Side-chain requirements of a nanobody site on a Lactobacillus crispatus protein

A surface built from strands and loops poses a mixed chemical problem: a binder must satisfy exposed backbone groups, cover nonpolar side chains and accommodate nearby charges, all in one pose. The target here is a DUF5626 domain-containing protein from Lactobacillus crispatus, and the binder is a nanobody. Every structure and every conclusion about binding below is computed rather than measured.

Target sequence: MKRTLILLTSAIMSVSSITLINEKSYPTEVIATTTWKKGMPKRLIGNWRHRPDTLEIRKNSVYVMPDNGAAVSKTKRIISRRIKRNQYQYKVFWREGGSYTGKITIKHTKKGMYAVFEGTSYKKMRN

Starting nanobody: DVQLQASGGGSVQAGGSLRLSCVASQNISRFNYMGWYRQVPGSQRERVALISEDKTDYAGSVEGRFTISRDNAKNSIYLQMNNLKPEDSAVYYCRAYGNPAYWGQGTQVTVSS

Predicted structure:
Amino acid sequence: MKRTLILLTSAIMSVSSITLINEKSYPTEVIATTTWKKGMPKRLIGNWRHRPDTLEIRKNSVYVMPDNGAAVSKTKRIISRRIKRNQYQYKVFWREGGSYTGKITIKHTKKGMYAVFEGTSYKKMRN
Amino acid sequence: DVQLQASGGGSVQAGGSLRLSCVASQNISRFNYMGWYRQVPGSQRERVALISEDKTDYAGSVEGRFTISRDNAKNSIYLQMNNLKPEDSAVYYCRAYGNPAYWGQGTQVTVSS
């Protein structure tokens, strides 16, 4: 995983200076600072089940739904960050105003991978 | 953050009617679904009815007897329960689905023979 810290070339489409603090594969000397990123992390995307409910996570939405329910997104935007190796925080901003900050913890067990959200363990569903 | 307050439970003879209400502390238009669940001691909670902005859905055991409705202006949902039977006796819970999901406190419904 490589990030280019540099950048400033005068004509290139590679956008942007990045204000993020980069993480390197040599961790003993750099303390990573967590920075909010747009959308949900890829690791969390999918459907996670705890009958009769499903935790549905997409790039731009997070919903607890009844099984077989169809979500209509009410989300204006979402940002997320990793706060521990297996724990993420996200903040959703609603189209009608207001926000919610949630935490999701990943647990690996012999029975599968789980997302713990608001005290409930949701098992990753197979696609 | 969001509170759901359910009310309207009570005791009634079989064949009678009750109306449950659930008032949310915030605008319910932000939830994809709201609904009613019920639980008898020793059993898992079962879904009774769901409502979204466009659709309703009922458990087969209550279809035709129960009607869920929604009033966005009052941040409320309701369950009209007609022709009640002893097997409808349970604690009824209001549910709001979204991010996160919320439960209300239960309200007891008791239907005597």

Numbering runs sequentially along each chain and follows no antibody convention. In the starting complex, the binder's CDR3 lies against the target strand from Val62 to Pro66 and reaches Asp53 and an aromatic patch comprising Trp94, Tyr100 and Phe117. CDR1 meets the target loop around Ala70 and Val72. Each variant is built on the best design so far, the incumbent, and compared with it.

R30Q+N32F, in CDR1, is flagged as a predicted affinity loss. The binder's Arg30 only grazes the target, and Gln30 finds no stable contact. Asn32 rests on target Met65 and Ala71 and hydrogen-bonds to the Val72 backbone, whereas Phe32 merely leans on Val72. A salt bridge from binder Glu53 to target Lys74 also disappears. The missing polar bonds may explain the loss, but the two mutations cannot be separated.

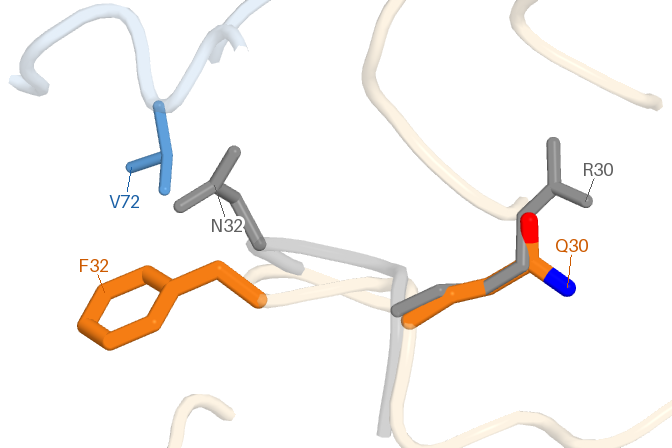
R30Q+N32F near target Val72, with the old binder laid onto the new pose; in the close-ups, old side chains are gray, new ones orange and target residues blue. In every panel, a dashed line is a polar contact in that particular model; a bond that most other predictions lack is treated as absent in the text.

The expected effect of N99E on affinity is strongly detrimental, and no reliable pose emerges. In CDR3, Asn99 hydrogen-bonds to the target's Val62 backbone and Tyr90 while lying against Trp94 and Tyr100. A longer, negatively charged side chain is probably hard to accommodate among these rings.

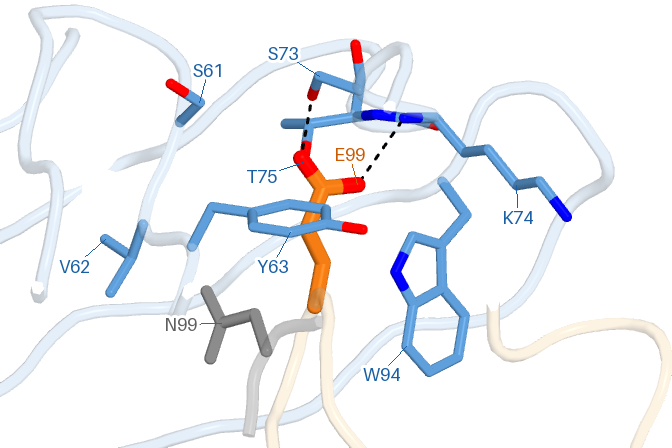
N99E with target Val62, Tyr63, Lys74 and Trp94.

Modelling suggests that R30S+N99A leaves affinity far lower than before. Ala99 cannot make the side-chain hydrogen bonds of asparagine, and Ser30 lacks arginine's reach toward target Glu96. The complex is too uncertain to show which mutation matters.

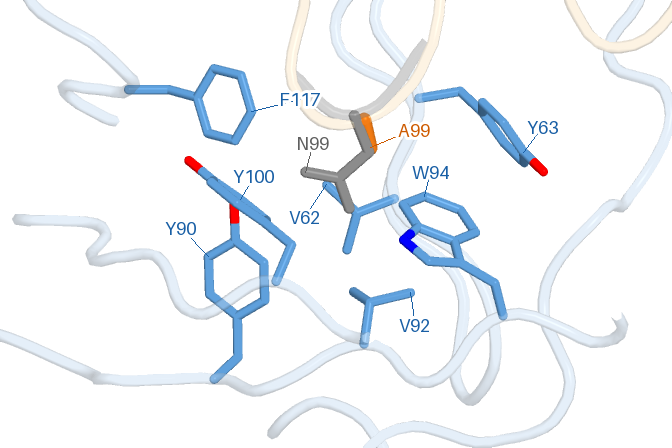
N99A with target Val62, Tyr90, Trp94 and Tyr100.

Predicted affinity after G98F is improved. Gly98 offers only a backbone hydrogen bond to target Val64; Phe98 keeps it and adds a ring against target Tyr63 and Trp94, plausibly covering aromatic surface that glycine leaves bare. Binder Arg30 also gains a salt bridge to target Glu96, although Ser29 and Glu53 lose their links to target Glu96 and Lys74, respectively. This variant becomes the incumbent.

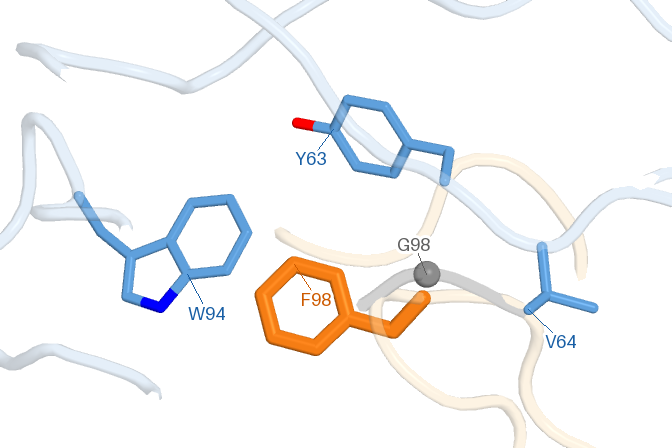
G98F with target Tyr63, Val64 and Trp94.

What N32L does, in prediction, is lower affinity sharply. Leucine gives up the hydrogen bond to the target's Val72 backbone and settles against Tyr63, Val72 and Lys74. Meanwhile, binder Phe98 loses both its Tyr63 contact and its backbone bond to Val64, suggesting that a change in CDR1 can unseat CDR3.

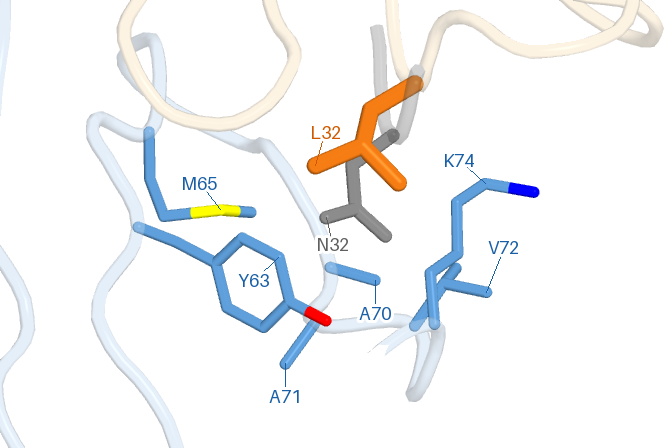
N32L with target Tyr63, Ala71, Val72 and Lys74.

Evaluated computationally, N32K+F98T hurts binding severely and yields no trustworthy pose. Lysine replaces the short amide that bonds to target Val72, and threonine removes the ring lying on Tyr63 and Trp94. Either change could be responsible.

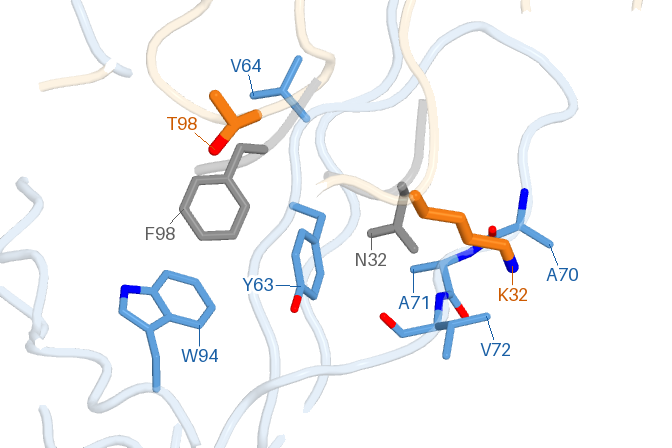
N32K+F98T laid onto the incumbent's pose, with target Tyr63, Val64, Val72 and Trp94.

P100L is flagged as a loss of predicted affinity. Leucine touches the same target residues as proline: Tyr100, Phe117 and Glu118. However, binder Phe98 again loses Tyr63 and its Val64 bond, Asn99 now pairs with the Val64 backbone, and framework residues reach target Arg51 and Pro52. The loop appears to shift with no new partner at position 100 to compensate.

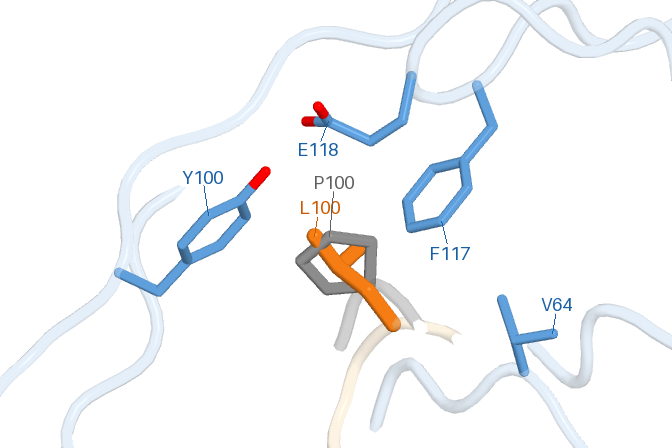
P100L with target Val64, Tyr100, Phe117 and Glu118.

The computed effect of N32L+F98G is detrimental. Leu32 again lacks the Val72 hydrogen bond, while Gly98 keeps the Val64 bond but forfeits the aromatic contacts; binder Arg30 also loses target Glu96. The setback is smaller than with N32L alone, perhaps because Leu32 and Phe98 compete for the space beside target Tyr63.

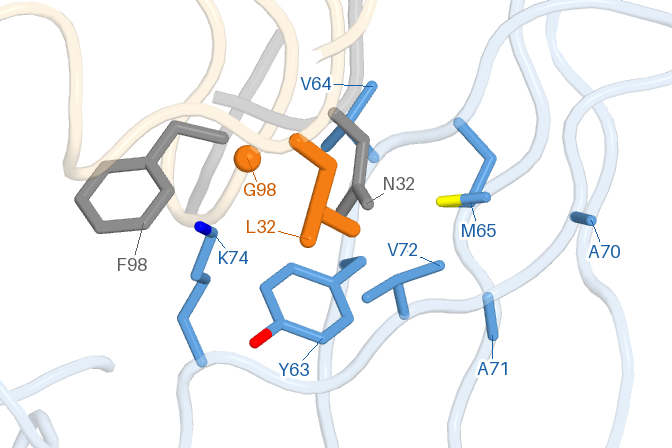
N32L+F98G with target Tyr63, Val64, Val72 and Lys74.

The prediction for N27Y+R95P puts affinity far below the incumbent's, with no dependable pose. Asn27, in CDR1, only brushes target Glu96, but Arg95, at the base of CDR3, forms a salt bridge with target Asp53. Proline removes that charge and constrains the backbone, making it the likelier cause, although it is not tested alone.

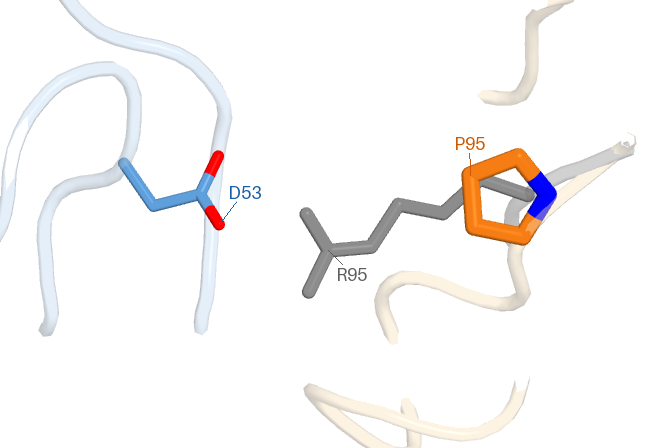
R95P laid onto the incumbent's pose, with target Asp53.

Affinity after R30S+N32I is expected to be greatly reduced, and the binder cannot be placed with confidence. In the incumbent, Arg30 engages target Glu96 and the Gly97 backbone, and Asn32 bonds to Val72. Serine is uncharged and isoleucine nonpolar, so the pair probably removes two CDR1 anchors at once.

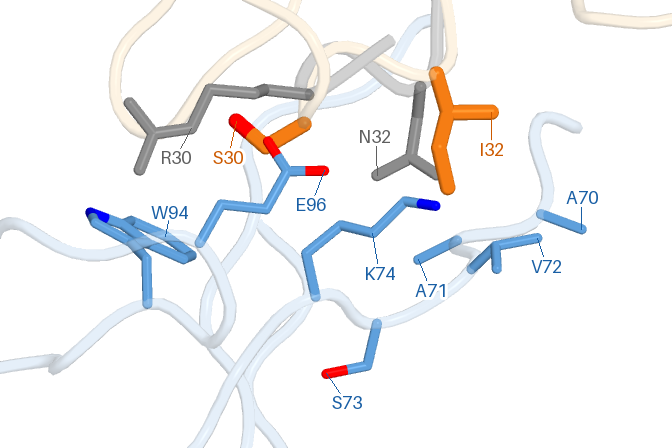
R30S+N32I laid onto the incumbent's pose, with target Val72, Lys74 and Glu96.

In the calculations, Y33N+N99L lowers affinity substantially. In CDR1, Asn33 retains tyrosine's contacts with target Pro66, Gly69 and the Ala70 backbone. Leu99 trades hydrogen bonds for nonpolar contacts that extend to target Val92 and Phe117. Elsewhere, binder Arg30 loses Glu96 and Asn32 leaves Ala71. CDR1 seems to be displaced, though neither mutation can be singled out.

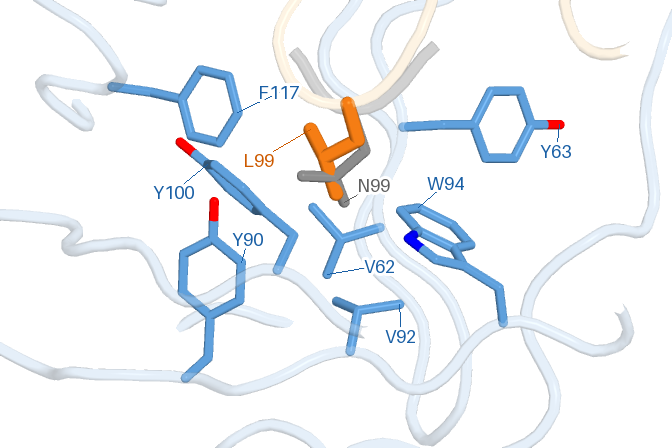
N99L with target Val62, Val92, Trp94, Tyr100 and Phe117.

When F98Y+N99S is evaluated, it hurts predicted binding. Tyr98 hydrogen-bonds to target Trp94 but loses Tyr63 and the Val64 backbone bond. Ser99 takes over that bond and preserves asparagine's bonds to Val62 and Tyr90. One reading is that the added hydroxyl draws the ring out of position, but serine may also contribute.

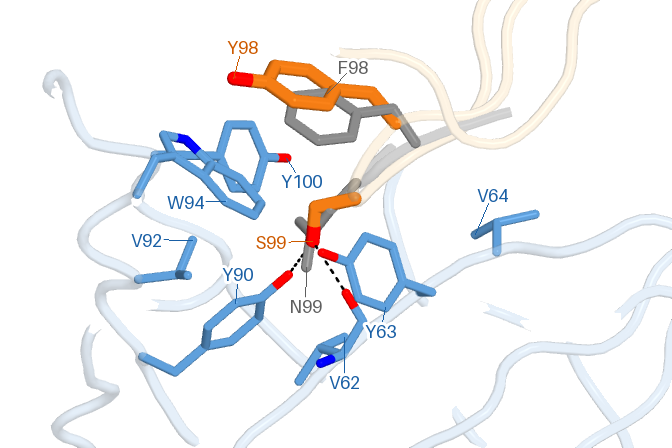
F98Y+N99S with target Val62, Tyr63, Val64, Tyr90 and Trp94.

R95K is flagged as a predicted affinity gain. Lysine maintains the salt bridge to target Asp53, while binder Asn32 gains contact with Val72, and Asn99 adds a Val64 backbone bond and contact with target Tyr100. The smaller charged group may let the loops settle more closely. This variant is the new incumbent.

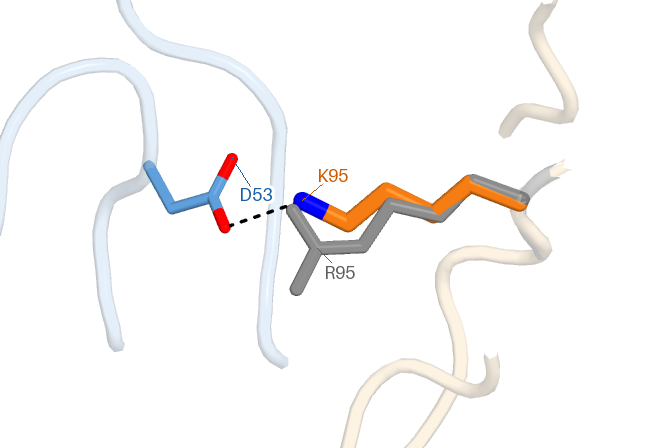
R95K with target Asp53.

The modelled effect of Y33N+Y102W is strongly detrimental. At the end of CDR3, Trp102 rests on target Tyr100, which Tyr102 scarcely reaches. However, Asn33 lacks tyrosine's contact with target Met65, and neighbouring Asn32 loses Met65 and its Val72 hydrogen bond. Both variants containing Y33N disturb Asn32, which implicates that mutation without isolating it.

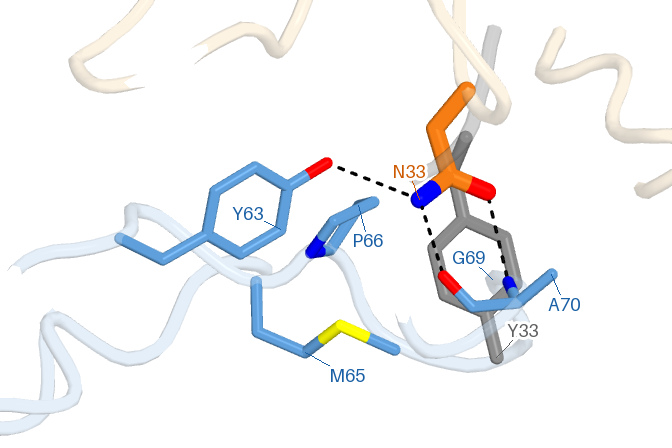
Y33N with target Met65, Pro66, Gly69 and Ala70.

Modelling suggests that N32R leaves affinity much lower, without a credible pose. Asn32 fits against target Met65, Ala71 and Val72 while bonding to the backbone. Arginine can also donate hydrogen bonds, but is probably too long for this position, and its charge would lie near target Lys74.

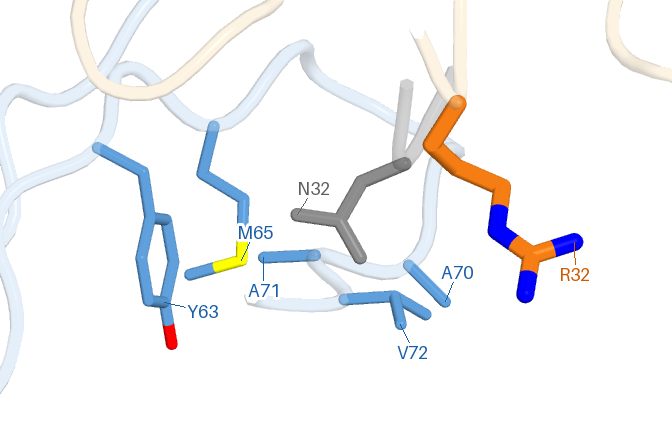
N32R with target Met65, Ala71 and Val72.

Computed affinity after N99A+P100R is improved. Ala99 surrenders all of asparagine's hydrogen bonds but still touches target Trp94 and Tyr100. Arg100 retains proline's contacts with target Tyr100 and Phe117 and adds a salt bridge to Glu118. The new charge pair plausibly outweighs the lost bonds, although credit belongs to the two mutations together. Asn99 is thus dispensable in this setting, and the earlier R30S+N99A result cannot simply be blamed on alanine. Both mutations pass into the incumbent.

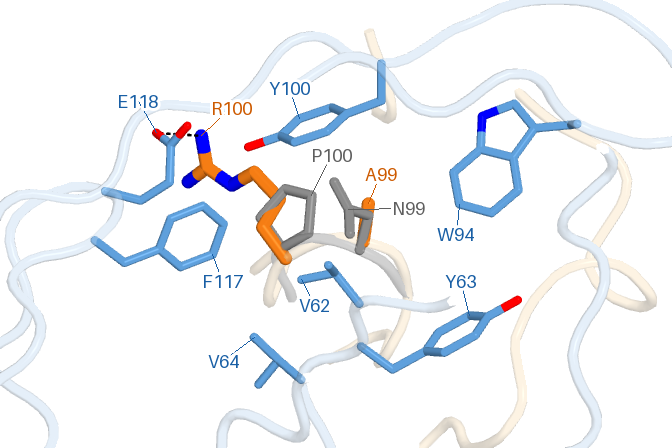
N99A+P100R with target Trp94, Tyr100, Phe117 and Glu118.

What Y33H does to the binder is lower its predicted affinity greatly. Histidine keeps tyrosine's contacts and adds others, including a hydrogen bond to target Tyr63. Yet binder Asn32 loses Ala71 and its Val72 bond, and binder Tyr97 loses Met65. As with the asparagine variants, the cost seems to fall on neighbouring residues.

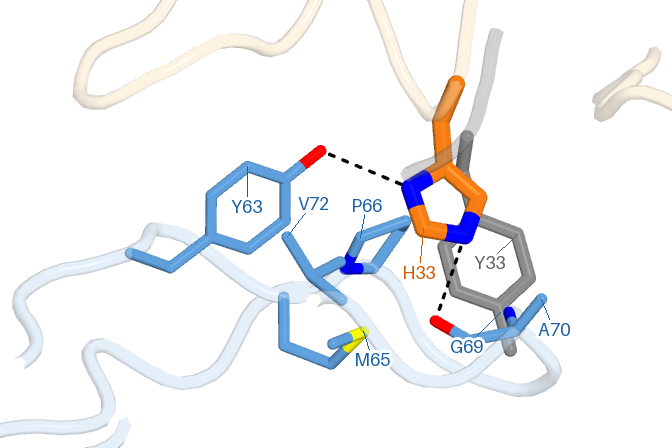
Y33H with target Tyr63, Met65, Pro66, Ala70 and Val72.

On evaluation, Y97W is predicted to hurt binding severely, and no convincing pose is found. The binder's Tyr97, in CDR3, hydrogen-bonds to target Asp53 and lies across Val64, Met65 and Pro66. Tryptophan lacks the hydroxyl and is bulkier, so it probably cannot fill both roles.

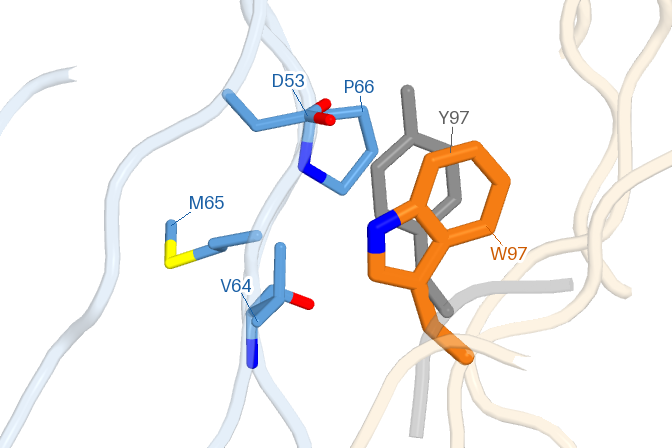
Y97W with target Asp53, Val64, Met65 and Pro66.

The best design overall carries R95K+G98F+N99A+P100R. Its interface is modelled with confidence, and its predicted binding is far better than that of the starting nanobody.

Final sequence: DVQLQASGGGSVQAGGSLRLSCVASQNISRFNYMGWYRQVPGSQRERVALISEDKTDYAGSVEGRFTISRDNAKNSIYLQMNNLKPEDSAVYYCKAYFARAYWGQGTQVTVSS

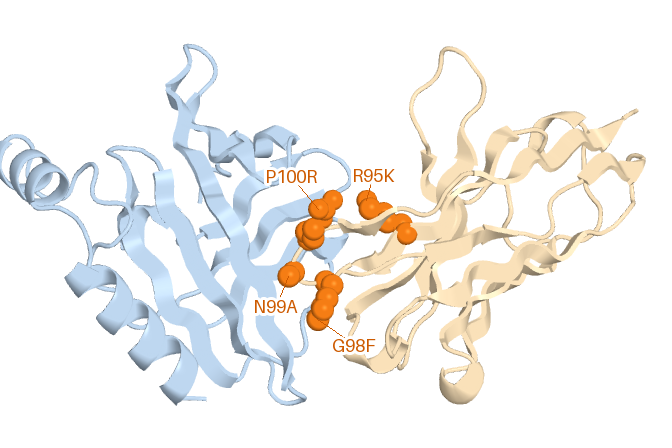
The final complex, with the target pale blue, the binder pale orange and side chains that differ from the start shown as orange spheres.

The predictions favor a CDR3 that combines aromatic packing with flanking positive charges. Binder Tyr97 covers target Val64 to Pro66 and bonds to Asp53, while Phe98 lies on Tyr63 and Trp94 and pairs with the Val64 backbone. Lysine is preferred to arginine at position 95, opposite target Asp53, and alanine at 99 together with arginine at 100 suits the aromatic patch and Glu118. In CDR1, the predictions favor the original residues: Arg30 facing target Glu96, the short amide of Asn32 at the Val72 backbone, and Tyr33 over Pro66 and Gly69. They disfavor nonpolar or long basic side chains at 32, smaller polar ones at 33, tryptophan at 97, glutamate at 99 and leucine at 100. New contacts appear to be of little value on this target when they displace a neighbour's hydrogen bond to its backbone.